# A nanobody against a helical face of an IS200-like transposase domain

The target, a transposase IS200-like domain-containing protein from the Parcubacteria group: MTRTDIEAKEGLWYWYHNISECYYHIQITVKYRKSLLNPETEKLILMALSGFKERFAIDIHEVGFDKDHLHILCRFLPKYSGGQVIGMIKSITASHIFKFIPTIKKDLWGGEFWTDGYYIATTGGKGNKAVIEQYIRNQGRNKDISQLKLFNI

The starting nanobody (VHH): DVQLVESGGGLVQAGGSLRLSCAASGFTFSKYFMYWGRQAPGKGREWVSGITDRGDLPAYASSVKGRFTISRDNAKNTLYLQMNNLKPEDTALYYCVKEKDPDDLSYLFDDDSLYWGQGTQVTVSS

This is the structural model for those sequences.
């Protein structure tokens, strides 16, 4: 396999730039710690995240929810900063929620669904990646199903 | 250049059904999320339904969930809305809506850059 070939498997972030396994664990929180993550809003979030890989080259590998947190394991090309990727996730998911559940703004005094803050960390290596994958999967998504969950199959 | 032409509206009795179509041209239809919006007389626009570029994930406003079904045919560049069990409050001008260019990073900062069709009138009599 040449260094100019974009590896079809997982090599896209490259081995041709000496990029190690650069998976990121992202966590964002609903504004005011409201318990607004339920099956309806979760479906809209999954819809909004659909196609991130094809449309933006952002590989959403795992998604997990709880009452007020969204957990994402992802990787993306070096042209993005972590802040840019988090901004895209927040904006696109909030837009879909507000489109289809506009009454949710009654609980959100600034018209913002997510807080300004975030958590982001690299996995650090294979062992850390596997542990983080299992943690996120246990938040309500199986690894084998996570891509299907994003596409609601 | 971008064209969205809605059809299939009309007058129908409450409890009836209609199927709306939107013929899209001037862009690569299969790369874009598509939506239906509507505007009732004297009211603002509201979102009715949306669907992913691949057609695999639909979304619905609570007022239409269980009654309306969105679909798309990417080979025919056509968006559909099947409307069942219609109610007088469904009376509105229905619009086909194209999302922003997904390759444009300004997408994150300008939600108002949506392309709306001309609309097709749906009137539901009691």
């Amino acid at each position: 396999m040449t260094r100019t070939d974009i590896e079809a498997k997982e090599g896209l972030w490259y081995w041709y730039h000496n990029i190690s396994e650069c998976y990121y664990h992202i966590q964002i929180t609903v504004k005011y710690r409201k318990s607004l993550l339920n099956p309806e809003t979760e479906k809209l979030i999954l819809m909004a995240l659909s196609g991130f890989k094809e449309r933006f080259a952002i590989d959403i590998h795992e998604v997990g929810f709880d009452k007020d947190h969204l957990h994402i394991l992802c990787r993306f090309l070096p042209k993005y900063s972590g802040g840019q990727v988090i901004g895209m996730i927040k904006s696109i998911t909030a837009s879909h929620i507000f489109k289809f559940i506009p009454t949710i703004k009654k609980d959100l005094w600034g018209g913002e669904f997510w807080t300004d803050g975030y958590y982001i960390a690299t996995t650090g290596g294979k062992g850390n990646k596997a542990v983080i994958e299992q943690y996120i999967r246990n938040q309500g998504r199986n690894k084998d199903i996570s891509q299907l969950k994003l596409f609601n199959i | 250049d971008v064209q969205l032409v809605e059809s299939g509206g009309g007058l129908v009795q409450a409890g009836g059904s209609l199927r709306l179509s939107c013929a899209a041209s001037g862009f690569t239809f299969s790369k874009y999320f598509m939506y239906w919006g509507r505007q009732a007389p004297g009211k603002g626009r509201e979102w009715v339904s949306g669907i992913t570029d691949r057609g695999d994930l639909p979304a619905y406003a609570s007022s239409v969930k269980g009654r309306f079904t969105i679909s798309r045919d990417n080979a025919k560049n056509t968006l559909y809305l099947q409307m069942n069990n219609l109610k007088p409050e469904d009376t509105a001008l229905y619009y086909c809506v194209k999302e922003k260019d997904p390759d444009d990073l300004s997408y994150l900062f300008d939600d108002d850059s949506l392309y709306w069709g001309q609309g097709t009138q749906v009137t539901v009599s009691s």

The site was a helical surface of the target, with hydrophobic Met47, Ile92 and Phe100 among polar and charged residues such as Glu40, Arg55, His96 and Lys99. In the starting model, the binder's Phe33, Tyr35, Trp47, Thr52, Leu57 and Ala59 covered the region around target Met47, His96 and Phe100. From CDR3, Pro102 lay against target Arg55 and Leu108 against target Ile92. Salt bridges joined binder Lys65 to target Glu40 and binder Glu99 to target Arg55.

Every structure and binding outcome here was computed, and none was measured. Residues are numbered sequentially along each chain, not by an antibody scheme. Each step mutated the reference, meaning the best nanobody so far.

## Step 1: F33Q and A59M

With F33Q and A59M, the target was predicted to be held far more weakly. The binder's Phe33 in CDR1 had rested on target Met47, Arg55 and His96, and its Ala59 in CDR2 on target Met47 and Phe100. The variant could not be placed reliably. Losing an aromatic face or crowding a snug position could each have been responsible, and the starting design remained the reference.

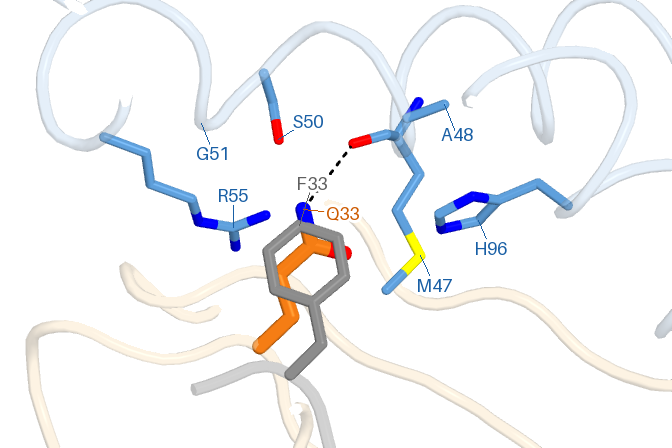
F33Q near target Met47, Arg55 and His96, with the old side chain gray, the new one orange and target residues blue. In every panel, a dashed line is a polar contact in that particular model; only those that persist from model to model count as bonds in the text.

## Step 2: Y32W

The thing to know about Y32W was that it greatly weakened the predicted interaction. The binder's Tyr32 had made no persistent target contact, and the variant had no dependable binding mode, so contacts offered no explanation. The mutation was dropped.

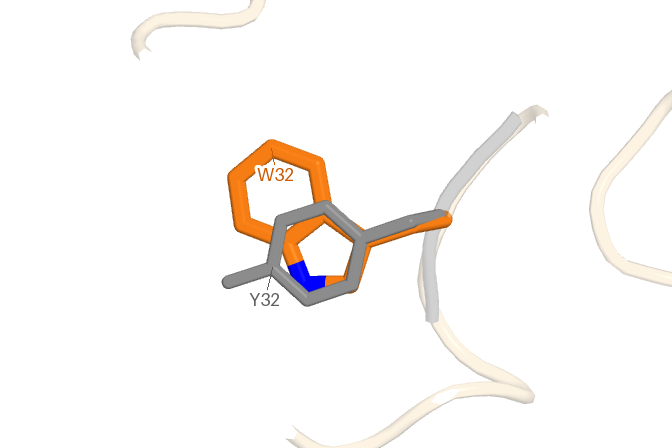
Y32W laid onto the earlier design's pose, with no target residue close enough to draw.

## Step 3: L105Y

Relative to the reference, L105Y seemed to leave modelled complex formation essentially unaffected. In CDR3, Leu105 had no regular partner, whereas tyrosine reached target Met88. The ring was accommodated but brought no net gain, so leucine stayed.

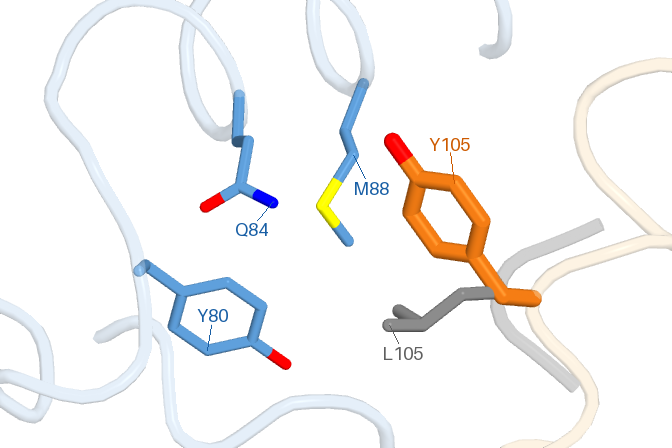
L105Y beside target Tyr80, Gln84 and Met88.

## Step 4: P58A

In the P58A variant, predicted recognition of the target improved. The binder's Pro58 had grazed target Lys43 and Met47, and alanine grazed only Met47. With no new contact to account for the gain, one possibility is that removing proline's backbone constraint let the neighboring CDR2 residues settle better. This became the reference.

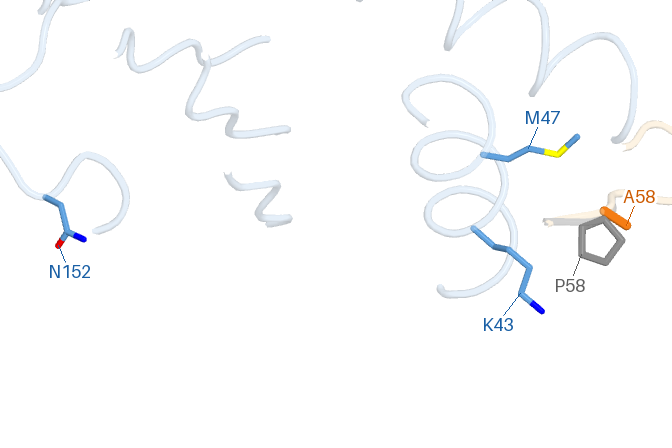
P58A near target Lys43, Met47 and Asn152.

## Step 5: Y32W

All told, Y32W on the Ala58 background was predicted to bind much more weakly. Neither tyrosine nor tryptophan engaged the target consistently. Elsewhere, binder Phe109 gained contact with target Ser91, while binder Phe33 lost target Arg55. The larger ring may have disturbed the seating of CDR1 without contributing anything itself, and it was not kept.

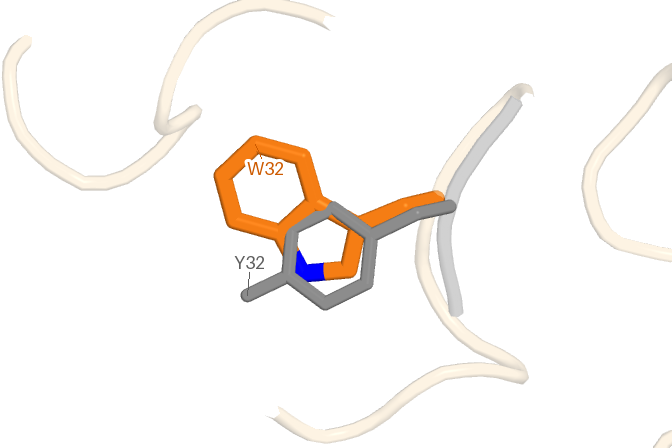
Y32W, with no target residue near enough to be shown.

## Step 6: S113G and L114Y

Of the reference and the variant carrying S113G and L114Y, the better predicted binder was the variant. Neither original CDR3 residue had engaged the target, and Gly113 did not either. Tyr114, however, lay against target Lys99 and hydrogen-bonded to it. Tyrosine suits lysine, offering a ring for the aliphatic stem and a hydroxyl for polar bonding. That was a plausible source of the gain, although the mutations were not tested separately. Both were carried forward.

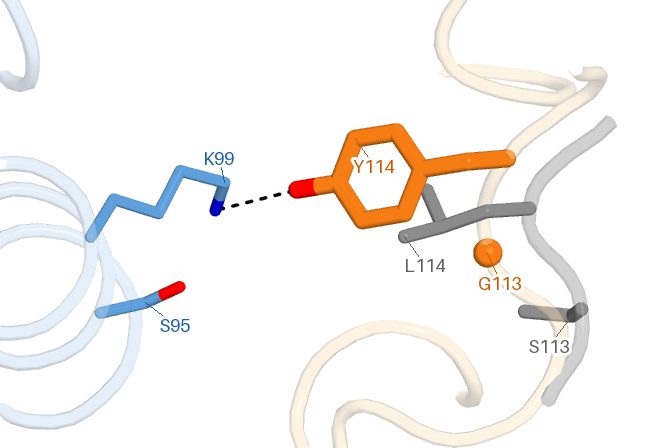
L114Y and S113G, with target Ser95 and Lys99.

## Step 7: T52S and L108K

With T52S and L108K adopted, the target was expected to be held more tightly. Yet the binder's Thr52 had sat against target Met47, where serine only brushed Met47 and Ser50. In CDR3, Leu108 had touched target Ile92, and lysine found no stable partner. These thinner contacts did not explain the improvement, and neither mutation could be credited alone. The pair entered the reference.

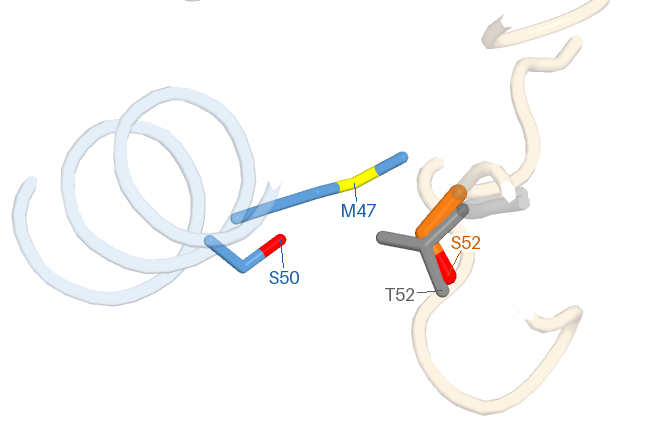
T52S beside target Met47 and Ser50.

## Step 8: A59S and D104E

Together, A59S and D104E left the predicted interaction about where it was. Serine at binder position 59 kept alanine's contact with target Phe100 but lost Met47. In CDR3, Asp104 had been marginally in touch with target Lys79, and glutamate made no lasting contact. A small polar residue thus appeared tolerable at 59, but the reference stood.

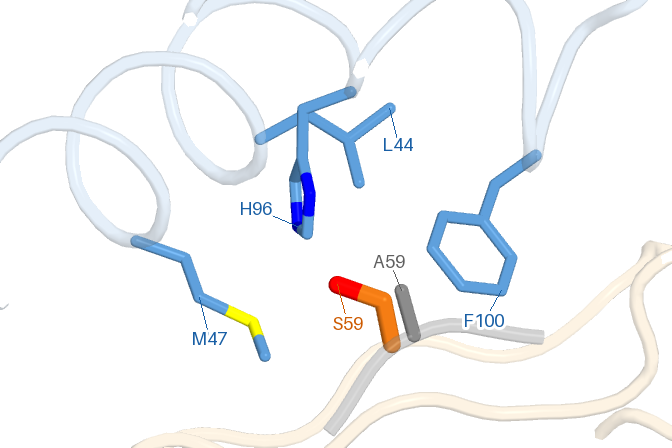
A59S among target Leu44, Met47, His96 and Phe100.

## Step 9: K31D and S52F

Relative to the reference, K31D with S52F seemed to strongly disfavor complex formation, and the prediction settled on no clear arrangement. The binder's Lys31 had skimmed target Glu54 and Arg55, and its Ser52 had skimmed target Met47 and Ser50. Aspartate may have been unwelcome near Glu54, or phenylalanine too large for a position so close to the helix. Both were discarded.

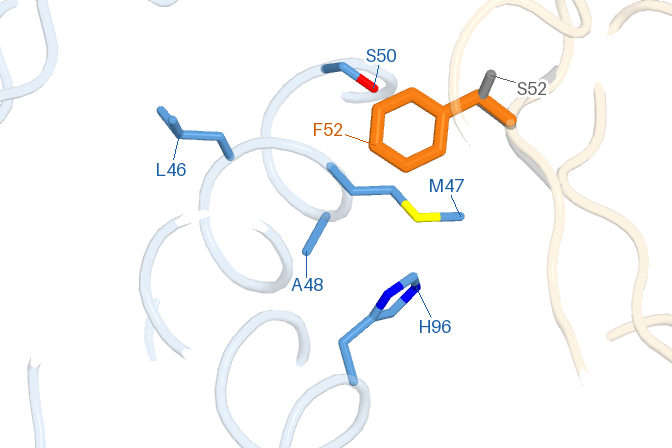
S52F laid onto the earlier design's pose, near target Met47, Ala48, Ser50 and His96.

## Step 10: G50D and Y107V

In the variant with G50D and Y107V, predicted recognition was far poorer, with no trustworthy placement on the target. The binder's Gly50 had lain just within reach of target Met47 and Phe100, a hydrophobic spot where a carboxylate would probably be costly to bury. Its Tyr107 had leaned on target Met88, which the shorter valine might not reach. Either could explain the loss, and neither was kept.

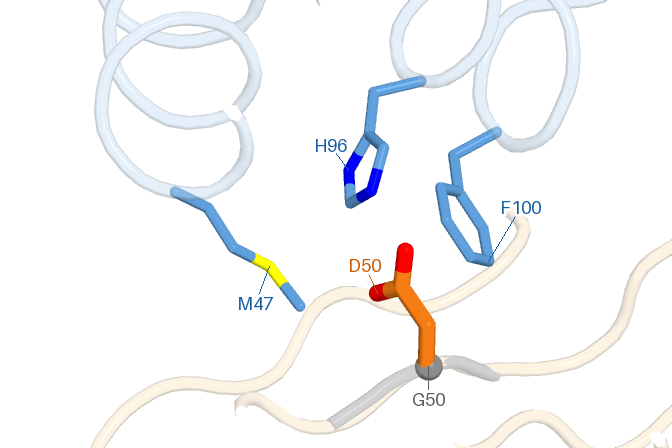
G50D laid onto the earlier design's pose, with target Met47, His96 and Phe100.

## Step 11: D53P

All told, the D53P variant was predicted to bind more weakly. In CDR2, Asp53 had made glancing contact with target Glu54, and proline did the same with Gly51 and Glu54. Binder Phe109 even gained a backbone hydrogen bond to target Ser91 and contact with Ile92. The contacts therefore did not explain the decline, though proline might have strained the loop. Aspartate stayed.

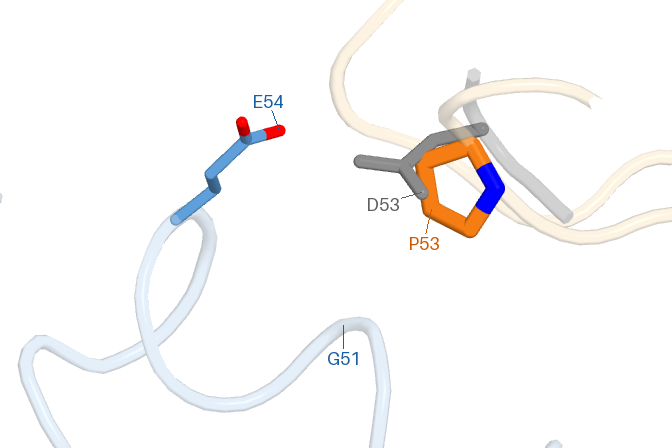
D53P opposite target Gly51 and Glu54.

## Step 12: P102I

Between the reference and the P102I variant, neither was clearly the better predicted binder. The binder's Pro102 by now rested on target Phe56, and isoleucine reached both Phe56 and Ile92. Binder Lys100 gained a backbone hydrogen bond to target Arg55, but binder Glu99 lost its salt bridge to that arginine. Gains and losses may have cancelled, and proline was retained.

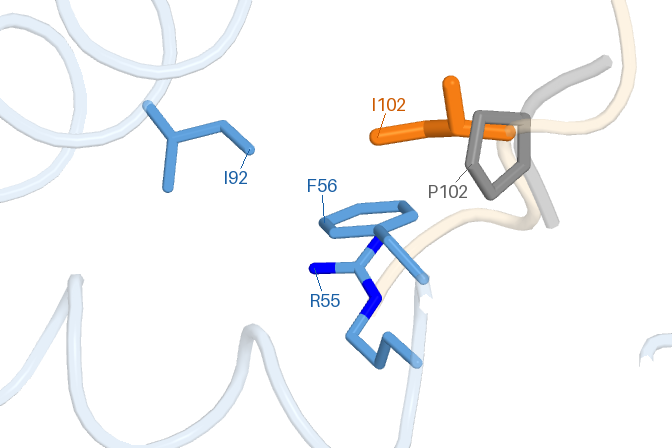
P102I with target Arg55, Phe56 and Ile92.

## Step 13: L105Y and Y107L

With L105Y and Y107L, the predicted hold on the target was far weaker, and no convincing complex emerged. In the reference, binder Leu105 contacted target Lys79 and binder Tyr107 contacted target Met88. Since L105Y alone had been neutral in step 3, suspicion fell on losing Tyr107, which step 10 had also removed. The background had changed, however, and position 107 was never mutated alone. The reference was unchanged.

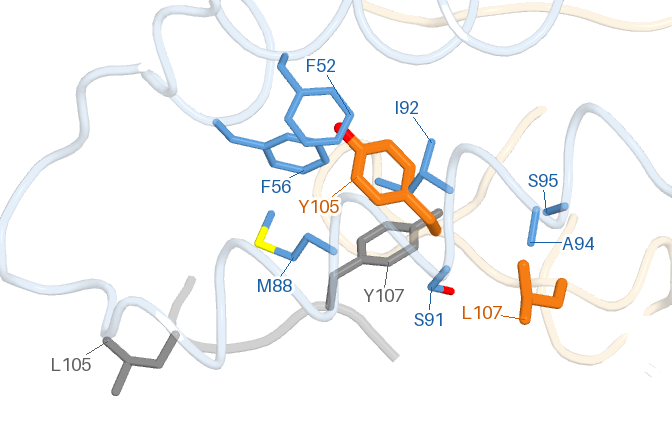
L105Y and Y107L laid onto the earlier design's pose, with target residues including Phe56, Met88, Ser91 and Ile92.

## Step 14: P102H and L105A

The combination of P102H and L105A made little difference to the predicted interaction. Histidine at binder position 102 exchanged proline's contact with target Phe56 for one with Arg55, including a hydrogen bond to its backbone. Alanine at 105 gave up leucine's contact with target Lys79. Both CDR3 positions looked fairly permissive, unless the effects offset each other. Neither mutation was taken forward.

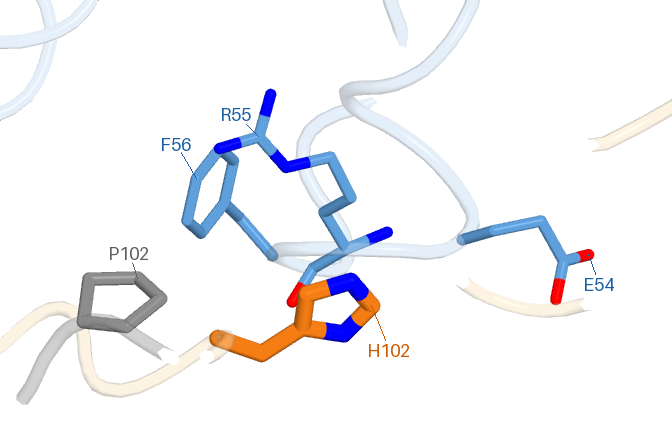
P102H near target Glu54, Arg55 and Phe56, with the old binder laid onto the new pose.

## Step 15: A58F and A59I

Relative to the reference, A58F with A59I seemed to make modelled complex formation much less favorable. The binder's Phe58 only grazed target Lys43 and Met47, where alanine had grazed Met47. Ile59 added target Leu44 to alanine's contacts with Met47 and Phe100, and binder Trp47 gained contact with target Phe100. More contact was evidently not a better fit. Bulk at 59 may have been the problem, consistent with methionine in step 1 and serine in step 8, but each came with another mutation. Both alanines stayed.

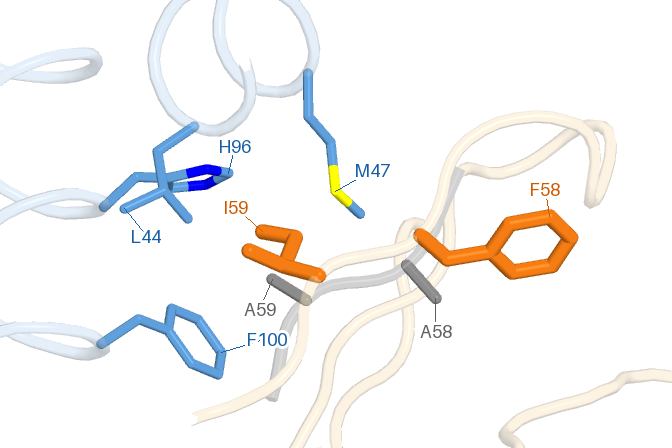
A59I and A58F, with target Leu44, Met47, His96 and Phe100.

## Step 16: Y32W and K108L

In the variant with Y32W and K108L, predicted recognition was better than in the reference. Neither the binder's Tyr32 nor its Lys108 had been engaged. Now Trp32 lay against target Arg55, a natural partner for an indole ring. The restored Leu108 nestled against target Ser91 and Ile92 and made a backbone hydrogen bond to Ser95. Binder Lys31 also gained contact with target Glu54, and binder Leu105 with target Ser91.

Y32W had fared badly in steps 2 and 5, when Leu108 was also present, so the intervening mutations at 52, 113 and 114 may have allowed a seating in which the indole reached the arginine. Credit could not be divided between Trp32 and Leu108, and both entered the reference.

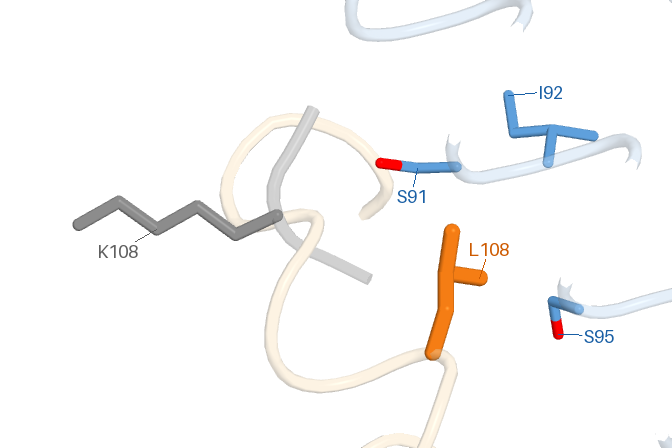
K108L with target Ser91, Ile92 and Ser95, the old binder laid onto the new pose.

## Step 17: Y35Q and L105Y

All told, the variant with Y35Q and L105Y was predicted to bind far more weakly, and its position on the target was uncertain. The binder's Tyr35 had spanned target His96, Lys99 and Phe100, a surface glutamine would probably cover poorly. Its Leu105 now fitted against target Met88 and Ser91, so tyrosine there might also have been less welcome than in step 3. Both mutations were rejected.

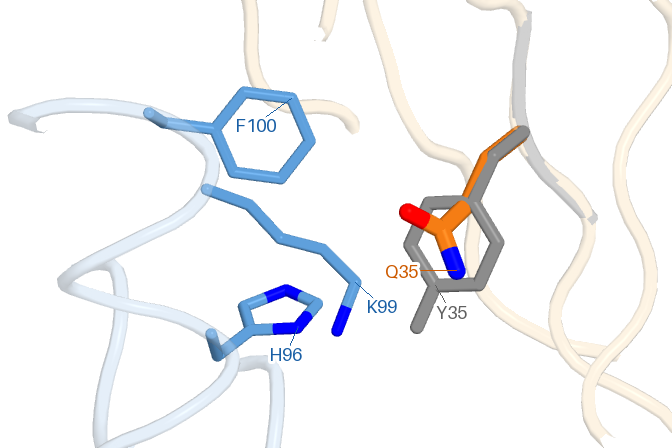
Y35Q laid onto the earlier design's pose, facing target His96, Lys99 and Phe100.

## Step 18: D53R and L108H

Of the reference and the variant with D53R and L108H, the reference was by far the better predicted binder. The binder's Asp53 had been lightly in touch with target Gly51 and Glu54, while its Leu108 contacted target Ser91, Ile92 and Ser95. The variant gave no reliable complex. Arginine might have crowded the helix or been repelled by target Arg55, and histidine might have suited Ile92 poorly. Neither was adopted.

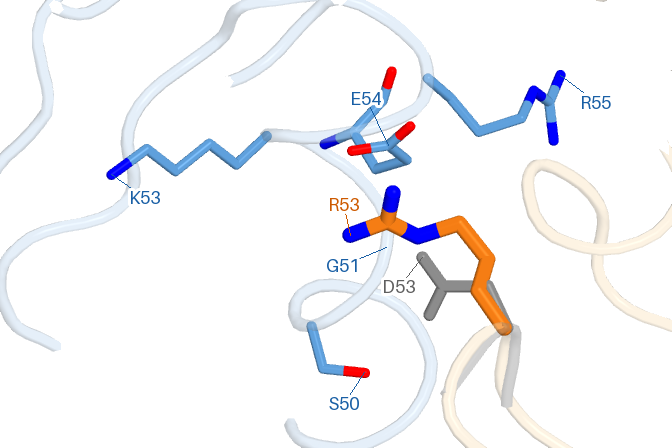
D53R laid onto the earlier design's pose, near target Ser50, Gly51, Lys53, Glu54 and Arg55.

## The final design and what the target wants

The best design came from step 16 and carried Y32W, T52S, P58A, S113G and L114Y, with position 108 back to leucine. It had a confidently modelled interface and was predicted to bind far better than the start.

Its sequence: DVQLVESGGGLVQAGGSLRLSCAASGFTFSKWFMYWGRQAPGKGREWVSGISDRGDLAAYASSVKGRFTISRDNAKNTLYLQMNNLKPEDTALYYCVKEKDPDDLSYLFDDDGYYWGQGTQVTVSS

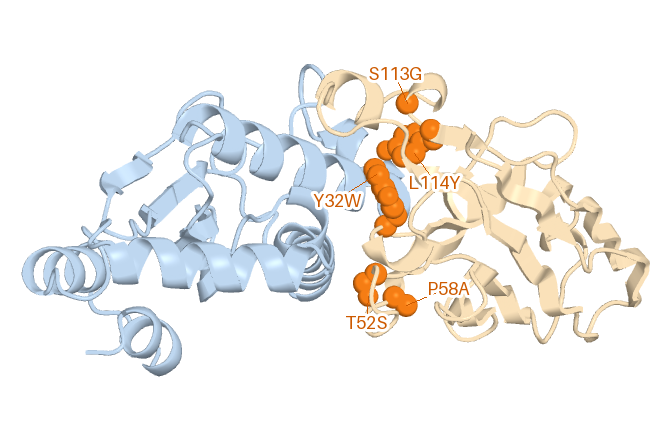
The whole final complex, with the target pale blue, the binder pale orange and side chains that differ from the start as orange spheres.

The predictions favored aromatic and hydrophobic cover for the target's Met47, His96, Lys99 and Phe100, supplied by binder Phe33, Tyr35, Trp47 and Leu57, with small residues at 50, 52, 58 and 59. Along the target helix from Met88 to Lys99, they favored binder Leu105, Leu108 and Phe109, with Tyr114 hydrogen-bonding to target Ser95 and Lys99. Target Arg55 took a salt bridge from binder Glu99 and, in the final background only, the ring of binder Trp32. Binder Lys65 paired with target Glu40, and binder position 102 accepted several kinds of side chain.

The predictions argued against proline at binder position 53 and, on the evidence of paired mutations only, against bulk or buried charge where CDR2 meets Met47 and against removing the aromatics at 33, 35 or 107. Added contacts did not reliably improve predicted binding, and the value of a side chain could depend on the rest of the binder.